# Side chains at the interface of a minibinder and a HAD-IIIA hydrolase

A tryptophan, the only one in the target, presents its broad ring on a helix at the binding site. The target is a HAD-IIIA family hydrolase from Bacillaceae, and an 82-residue minibinder meets it mainly through two helices and a strand. All structures and effects described here are computed predictions for that interface, not measurements.

Target sequence: MKKNNKIQAVFLDRDGTIGGDDTIHYPGEFRLFPGVKENISKLQEKGIKVFAFTNQPGIAKGLTTKTAFIHELLSFGFDQVYICPHAPEAECKCRKPNTEMLQQAAEDYKLSLARTVVIGDRWSDMVAASKVGAMKILVKMK

Starting binder: NKEIEELEKQAIEIAEIFKSSFGKGGYDIVVFIREKKNVKILEKFFKKLEKAKKKSLKEVKKVIKEYLSKGHVDEVYILEAN

Each mutant is built on the incumbent, the best design so far, and compared with it. Mutations are always in the binder.

## V39I

V39I gives a predicted gain and becomes the incumbent. In helix 2, valine rests against target K131, while isoleucine, one carbon larger, also reaches S130. The extra carbon probably improves the fit against this target helix, although binder Y27 also picks up contacts with target G16 and F33.

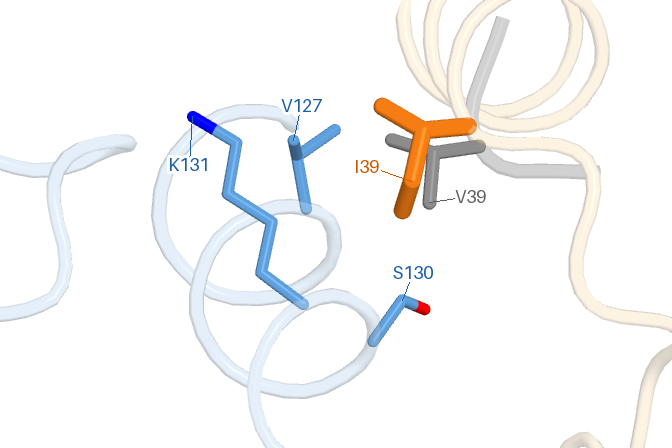
V39I beside target V127, S130 and K131, with the old side chain gray, the new one orange and target residues blue. Each close-up shows one of several predicted models, with close polar atoms joined by dashes; the text goes by what most predictions agree on, which may be fewer bonds.

## E50D

Predicted binding is unchanged by E50D, so E50 stays. Either acid in this helix 2 position lies against target R122 and W123 and hydrogen-bonds to the W123 backbone. The shorter side chain apparently still spans the gap.

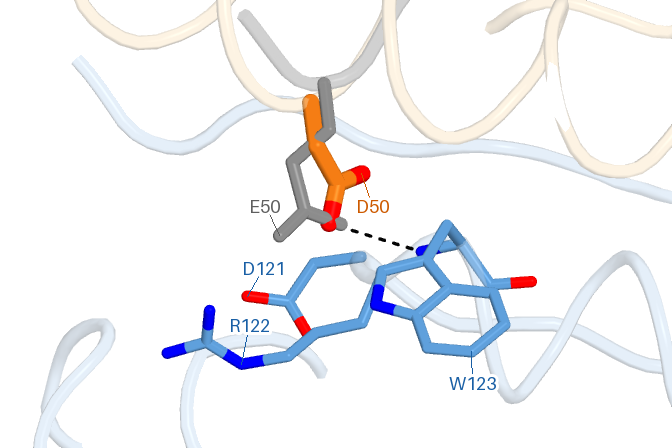
E50D with target D121, R122 and W123.

## G23S

G23S is predicted to be neutral and is not kept. The loop glycine has no consistent partner, and serine only grazes target K142, presumably too lightly to matter.

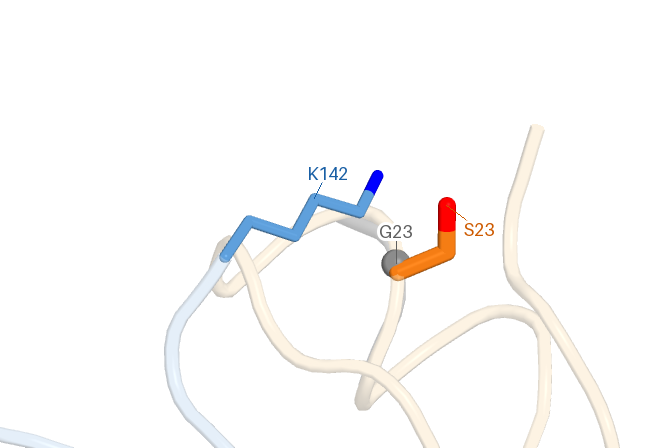
G23S near target K142.

## E50Q+K53L

With E50Q+K53L, the modelled interaction gets weaker, and the incumbent stands. In helix 2, K53 hydrogen-bonds to the backbone of target D121 and V139. Leucine cannot, though it still touches target L138 and K140. Glutamine keeps the bond to the target W123 backbone, but loses packing there and removes a negative charge beside R122. Either mutation could be responsible.

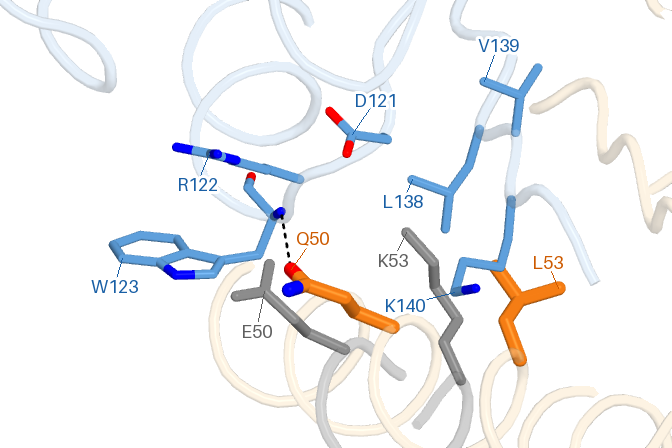
E50Q+K53L among target D121, R122, W123, L138, V139 and K140.

## K53V

K53V alone brings a predicted loss and is dropped. Valine retains contact with target K140 but gives up L138 and the backbone hydrogen bonds. A short, β-branched residue probably lacks the necessary reach, and it is also less suited to a helix.

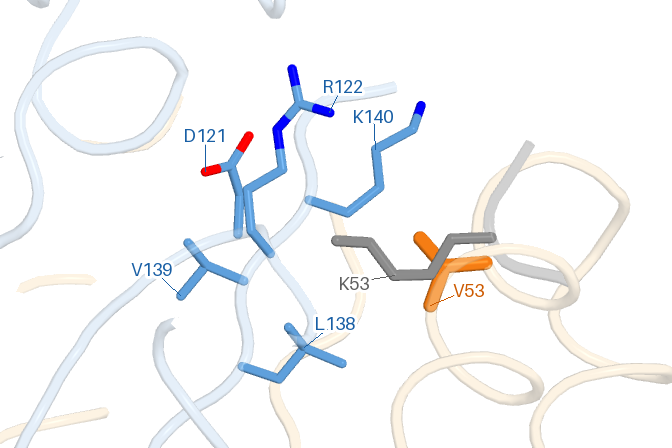
K53V with target D121, R122, L138, V139 and K140.

## E3R

E3R is expected to leave affinity as it is, and E3 remains. Near the start of helix 1, glutamate touches target N5, and arginine adds N4. Tolerance of a charge reversal suggests that these neutral partners care little about charge.

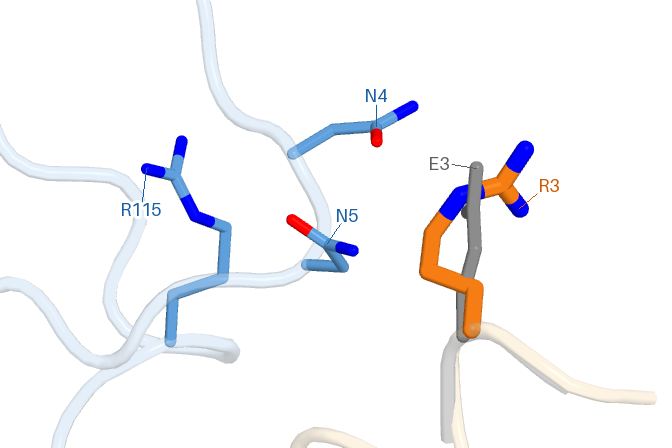
E3R near target N4, N5 and R115.

## A15I

A15I is predicted to be strongly deleterious and is discarded. Both alanine and isoleucine meet target I137 from helix 1, so the local contacts do not explain the size of the loss. The added bulk may shift the binder: its Y27 loses the bond to target G16, and its F46 leaves target V127.

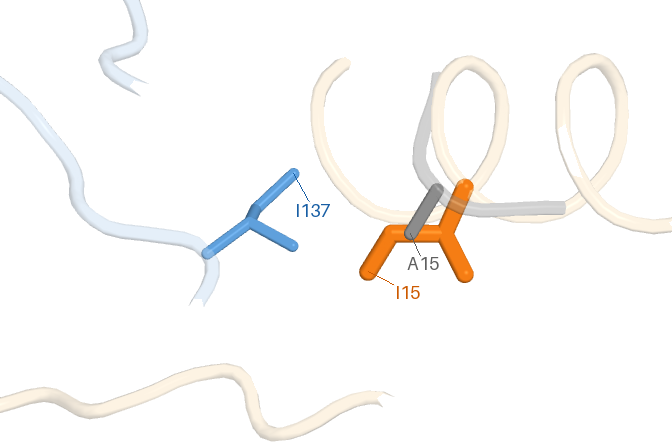
A15I against target I137.

## E3N+F46N

A large predicted loss follows E3N+F46N, leaving the incumbent in place. In helix 2, the F46 ring lies among target W123, M126, V127 and K136. Asparagine keeps only W123 of these and hydrogen-bonds to target K140 in a rearranged interface. Binder N3 merely brushes target N4 and N5. Losing the ring from a largely hydrophobic patch is the likelier cause, but F46N is not tested alone.

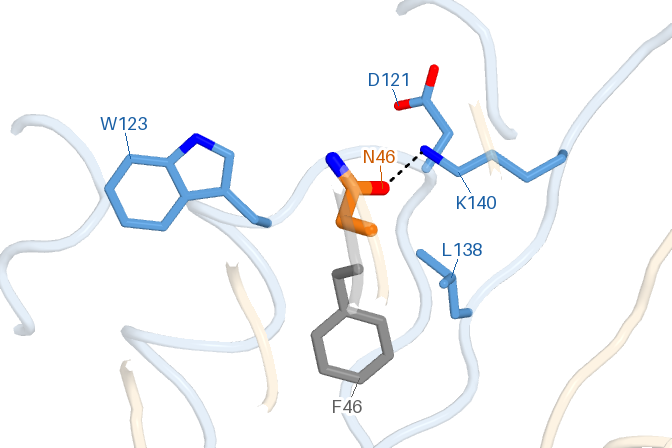
F46N with target D121, W123, L138 and K140, the old binder overlaid on the new pose.

## K37R+L57M

K37R+L57M leaves predicted binding unchanged and is not carried forward. Loop position 37 has no stable target contact with either basic residue. In helix 3, methionine settles more fully against target K140 than leucine does, to no evident advantage.

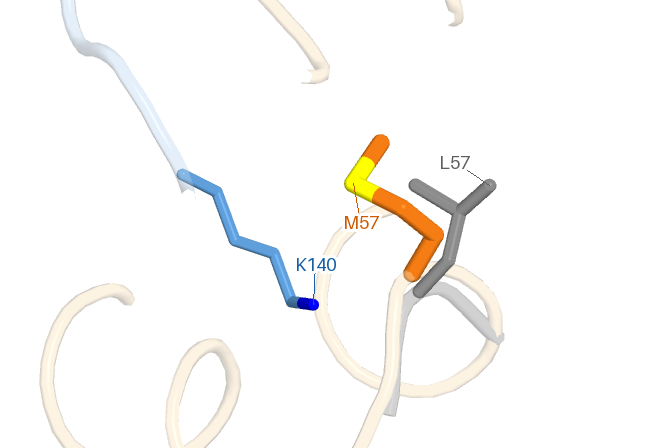
L57M beside target K140.

## L7I+L42E

L7I+L42E is expected to reduce affinity and is set aside. From helix 1, L7 spans target N5, K6, I7, R115 and M135, whereas isoleucine misses N5 and R115. In helix 2, E42 loses leucine's faint contact with target S130, and nearby binder I39 parts from S130 and K131. Altered branching, the new charge or both may loosen the fit.

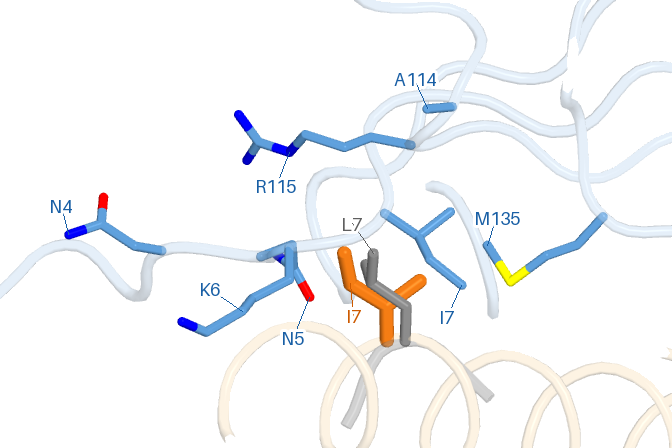
L7I among target N5, K6, I7, R115 and M135.

## F18V+Y27W

The modelled interaction holds steady with F18V+Y27W, and the incumbent is retained. In helix 1, F18 nestles among target L12, N39, L43 and I119, while valine only skims N39 and I119. In strand 1, tryptophan keeps tyrosine's contacts with target F33, V139 and K140 but loses G16 and M141. The contacts do not explain why these losses are tolerated.

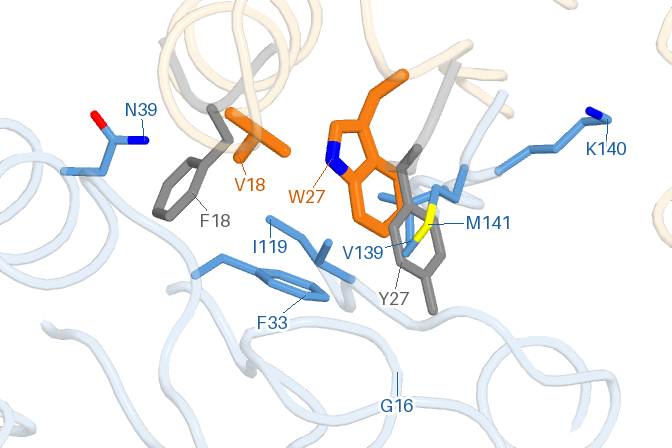
F18V+Y27W with target G16, F33, N39, I119, V139, K140 and M141.

## S21E+D28I

Predicted binding is improved by S21E+D28I, and both join V39I in the incumbent. At the end of helix 1, glutamate keeps serine's hydrogen bond to target N39 and trades backbone bonds to P34 and G35 for contact with V36. In strand 1, D28 bonds backbone to backbone with target K140, whereas I28 lies against V139.

The intervening loop also changes partners: binder G23 gains a backbone bond to target M141 as binder G26 loses its bond to K142. Isoleucine, hydrophobic and at home in strands, may encourage a better pairing with the target strand, though this mutant cannot separate the two mutations.

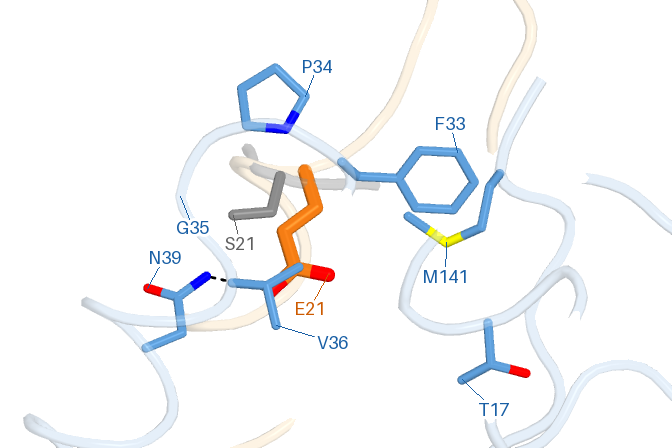
S21E near target P34, G35, V36, N39 and M141.

## L7D+E8F

L7D+E8F is predicted to be deleterious and is not adopted. Aspartate forms a salt bridge with target R115 and still touches M135, but abandons leucine's contacts with N5, K6 and I7. Next along helix 1, F8 loses glutamate's light touch on target M135. The salt bridge seems insufficient to offset the lost packing, though F8 may carry its own cost.

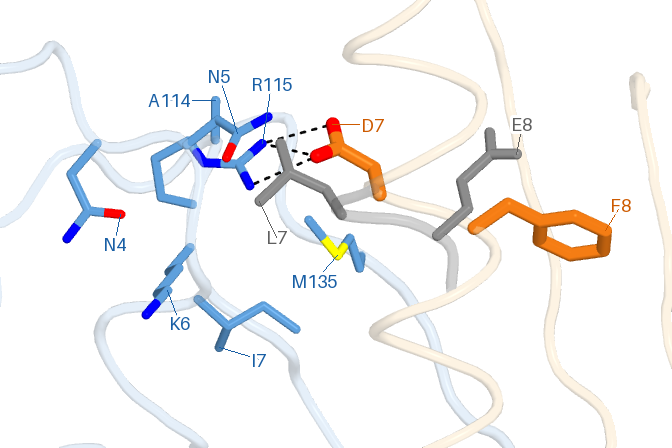
L7D+E8F with target N5, K6, I7, R115 and M135.

## E21S+V73I

E21S+V73I brings no predicted change, so the incumbent stays. The restored serine hydrogen-bonds to target N39 and the P34 backbone, giving up glutamate's contact with V36. Loop position 73 has no lasting target contact in either form. This points to D28I as the source of the earlier gain, provided V73I is not compensating.

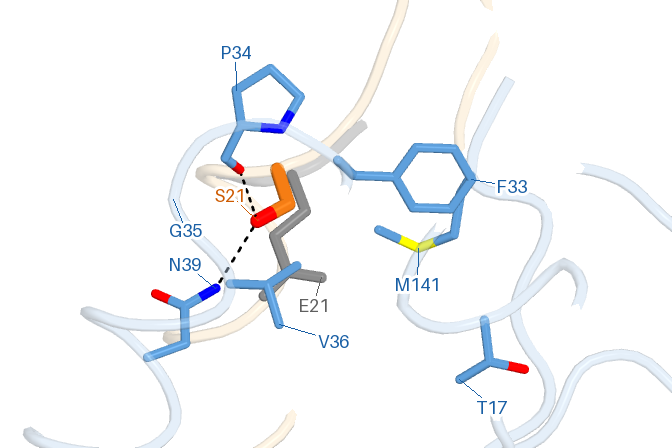
E21S beside target P34, G35, V36 and N39.

## E21T+K53R

No shift in affinity is expected from E21T+K53R, and neither mutation is kept. Threonine touches target G35 instead of V36 and lacks the N39 hydrogen bond. Arginine loses target L138 but preserves lysine's backbone bonds to D121 and V139, as suits another long hydrogen-bond donor.

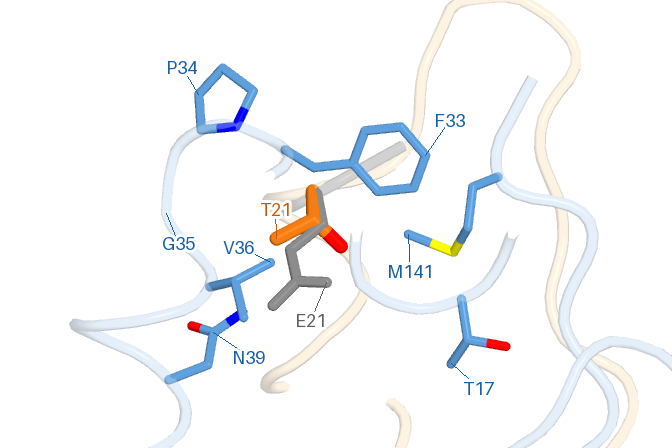
E21T with target P34, G35, V36 and N39.

## E21R+K24N

E21R+K24N is predicted to be neutral and does not replace the incumbent. Arginine runs along target P34, G35 and V36, bonding to the P34 backbone instead of N39. Loop residue 24 only grazes target K142, before and after. Position 21 thus appears to need no particular charge.

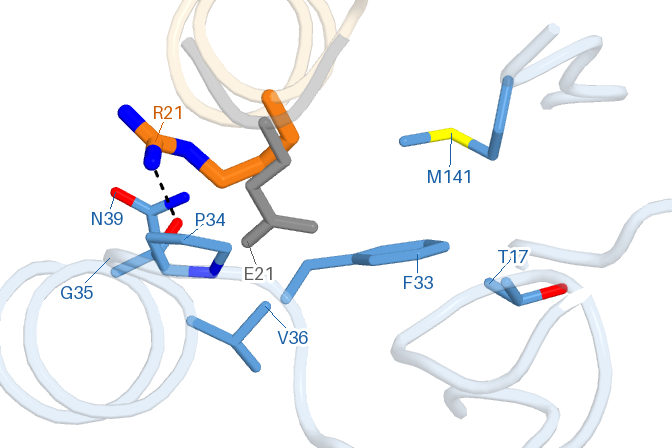
E21R alongside target P34, G35, V36 and N39.

## Y27D+L42Y

Predicted binding is reduced by Y27D+L42Y, and the pair is dropped. Y27 rests on target K140 and shares a backbone hydrogen bond with it. Aspartate touches M141 instead, while binder F22 and G23 lose their hold on that residue. Y42 makes fuller contact with target S130 than leucine does. Aspartate, a poor strand former, may disturb the pairing, but a cost from Y42 cannot be excluded.

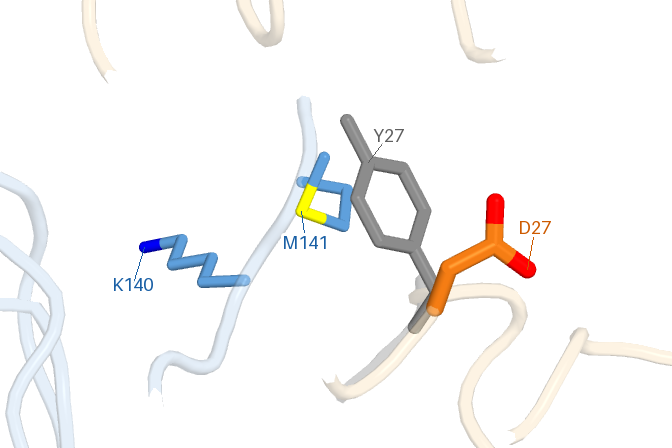
Y27D near target K140 and M141.

## K53M

With K53M, the modelled interaction is about as strong as before, and lysine stays. Methionine loses the backbone bonds to target D121 and V139 yet keeps contact with L138 and K140. Those bonds therefore look dispensable here. Given the losses with valine and the leucine-containing pair, length and flexibility may matter more than charge.

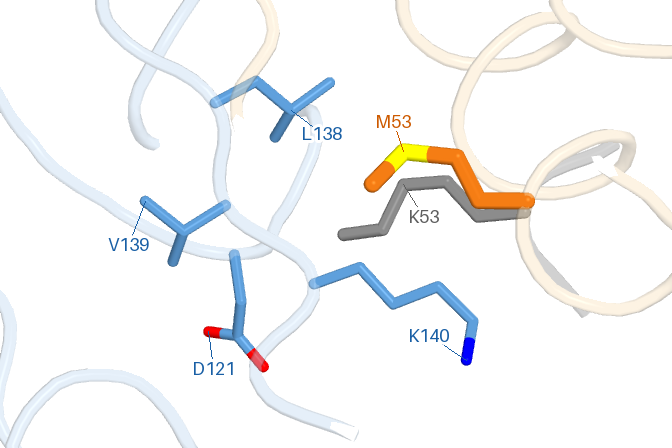
K53M among target D121, L138, V139 and K140.

## What this target wants from a binder

The best design overall is V39I+S21E+D28I, with a large predicted gain over the start and a confidently modelled interface.

Final binder: NKEIEELEKQAIEIAEIFKSEFGKGGYIIVVFIREKKNIKILEKFFKKLEKAKKKSLKEVKKVIKEYLSKGHVDEVYILEAN

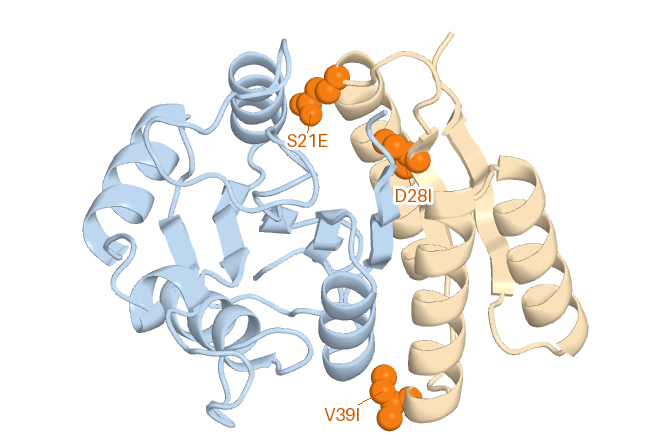
The final complex, with the target pale blue, the binder pale orange and side chains that differ from the start as orange spheres.

The predictions favor a paired strand flanked by closely fitting helices. Binder Y27, I29 and V31 make backbone hydrogen bonds with target K140, L138 and K136. Strand-friendly side chains appear to suit this stretch: an aromatic at 27 and isoleucine at 28, against target V139.

On helix 1, they favor leucine at 7 and a small residue at 15. Position 21 accepts varied polar residues, and position 3 accepts either charge. On helix 2, they favor isoleucine at 39, phenylalanine at 46 against target W123, an acid at 50 beside target R122, and a long, flexible side chain at 53.

The clearest things to avoid are isoleucine's bulk at 15 and valine's short reach at 53. Small polar replacements at 7, 27 and 46 also accompany predicted losses, although that evidence comes only from paired mutations.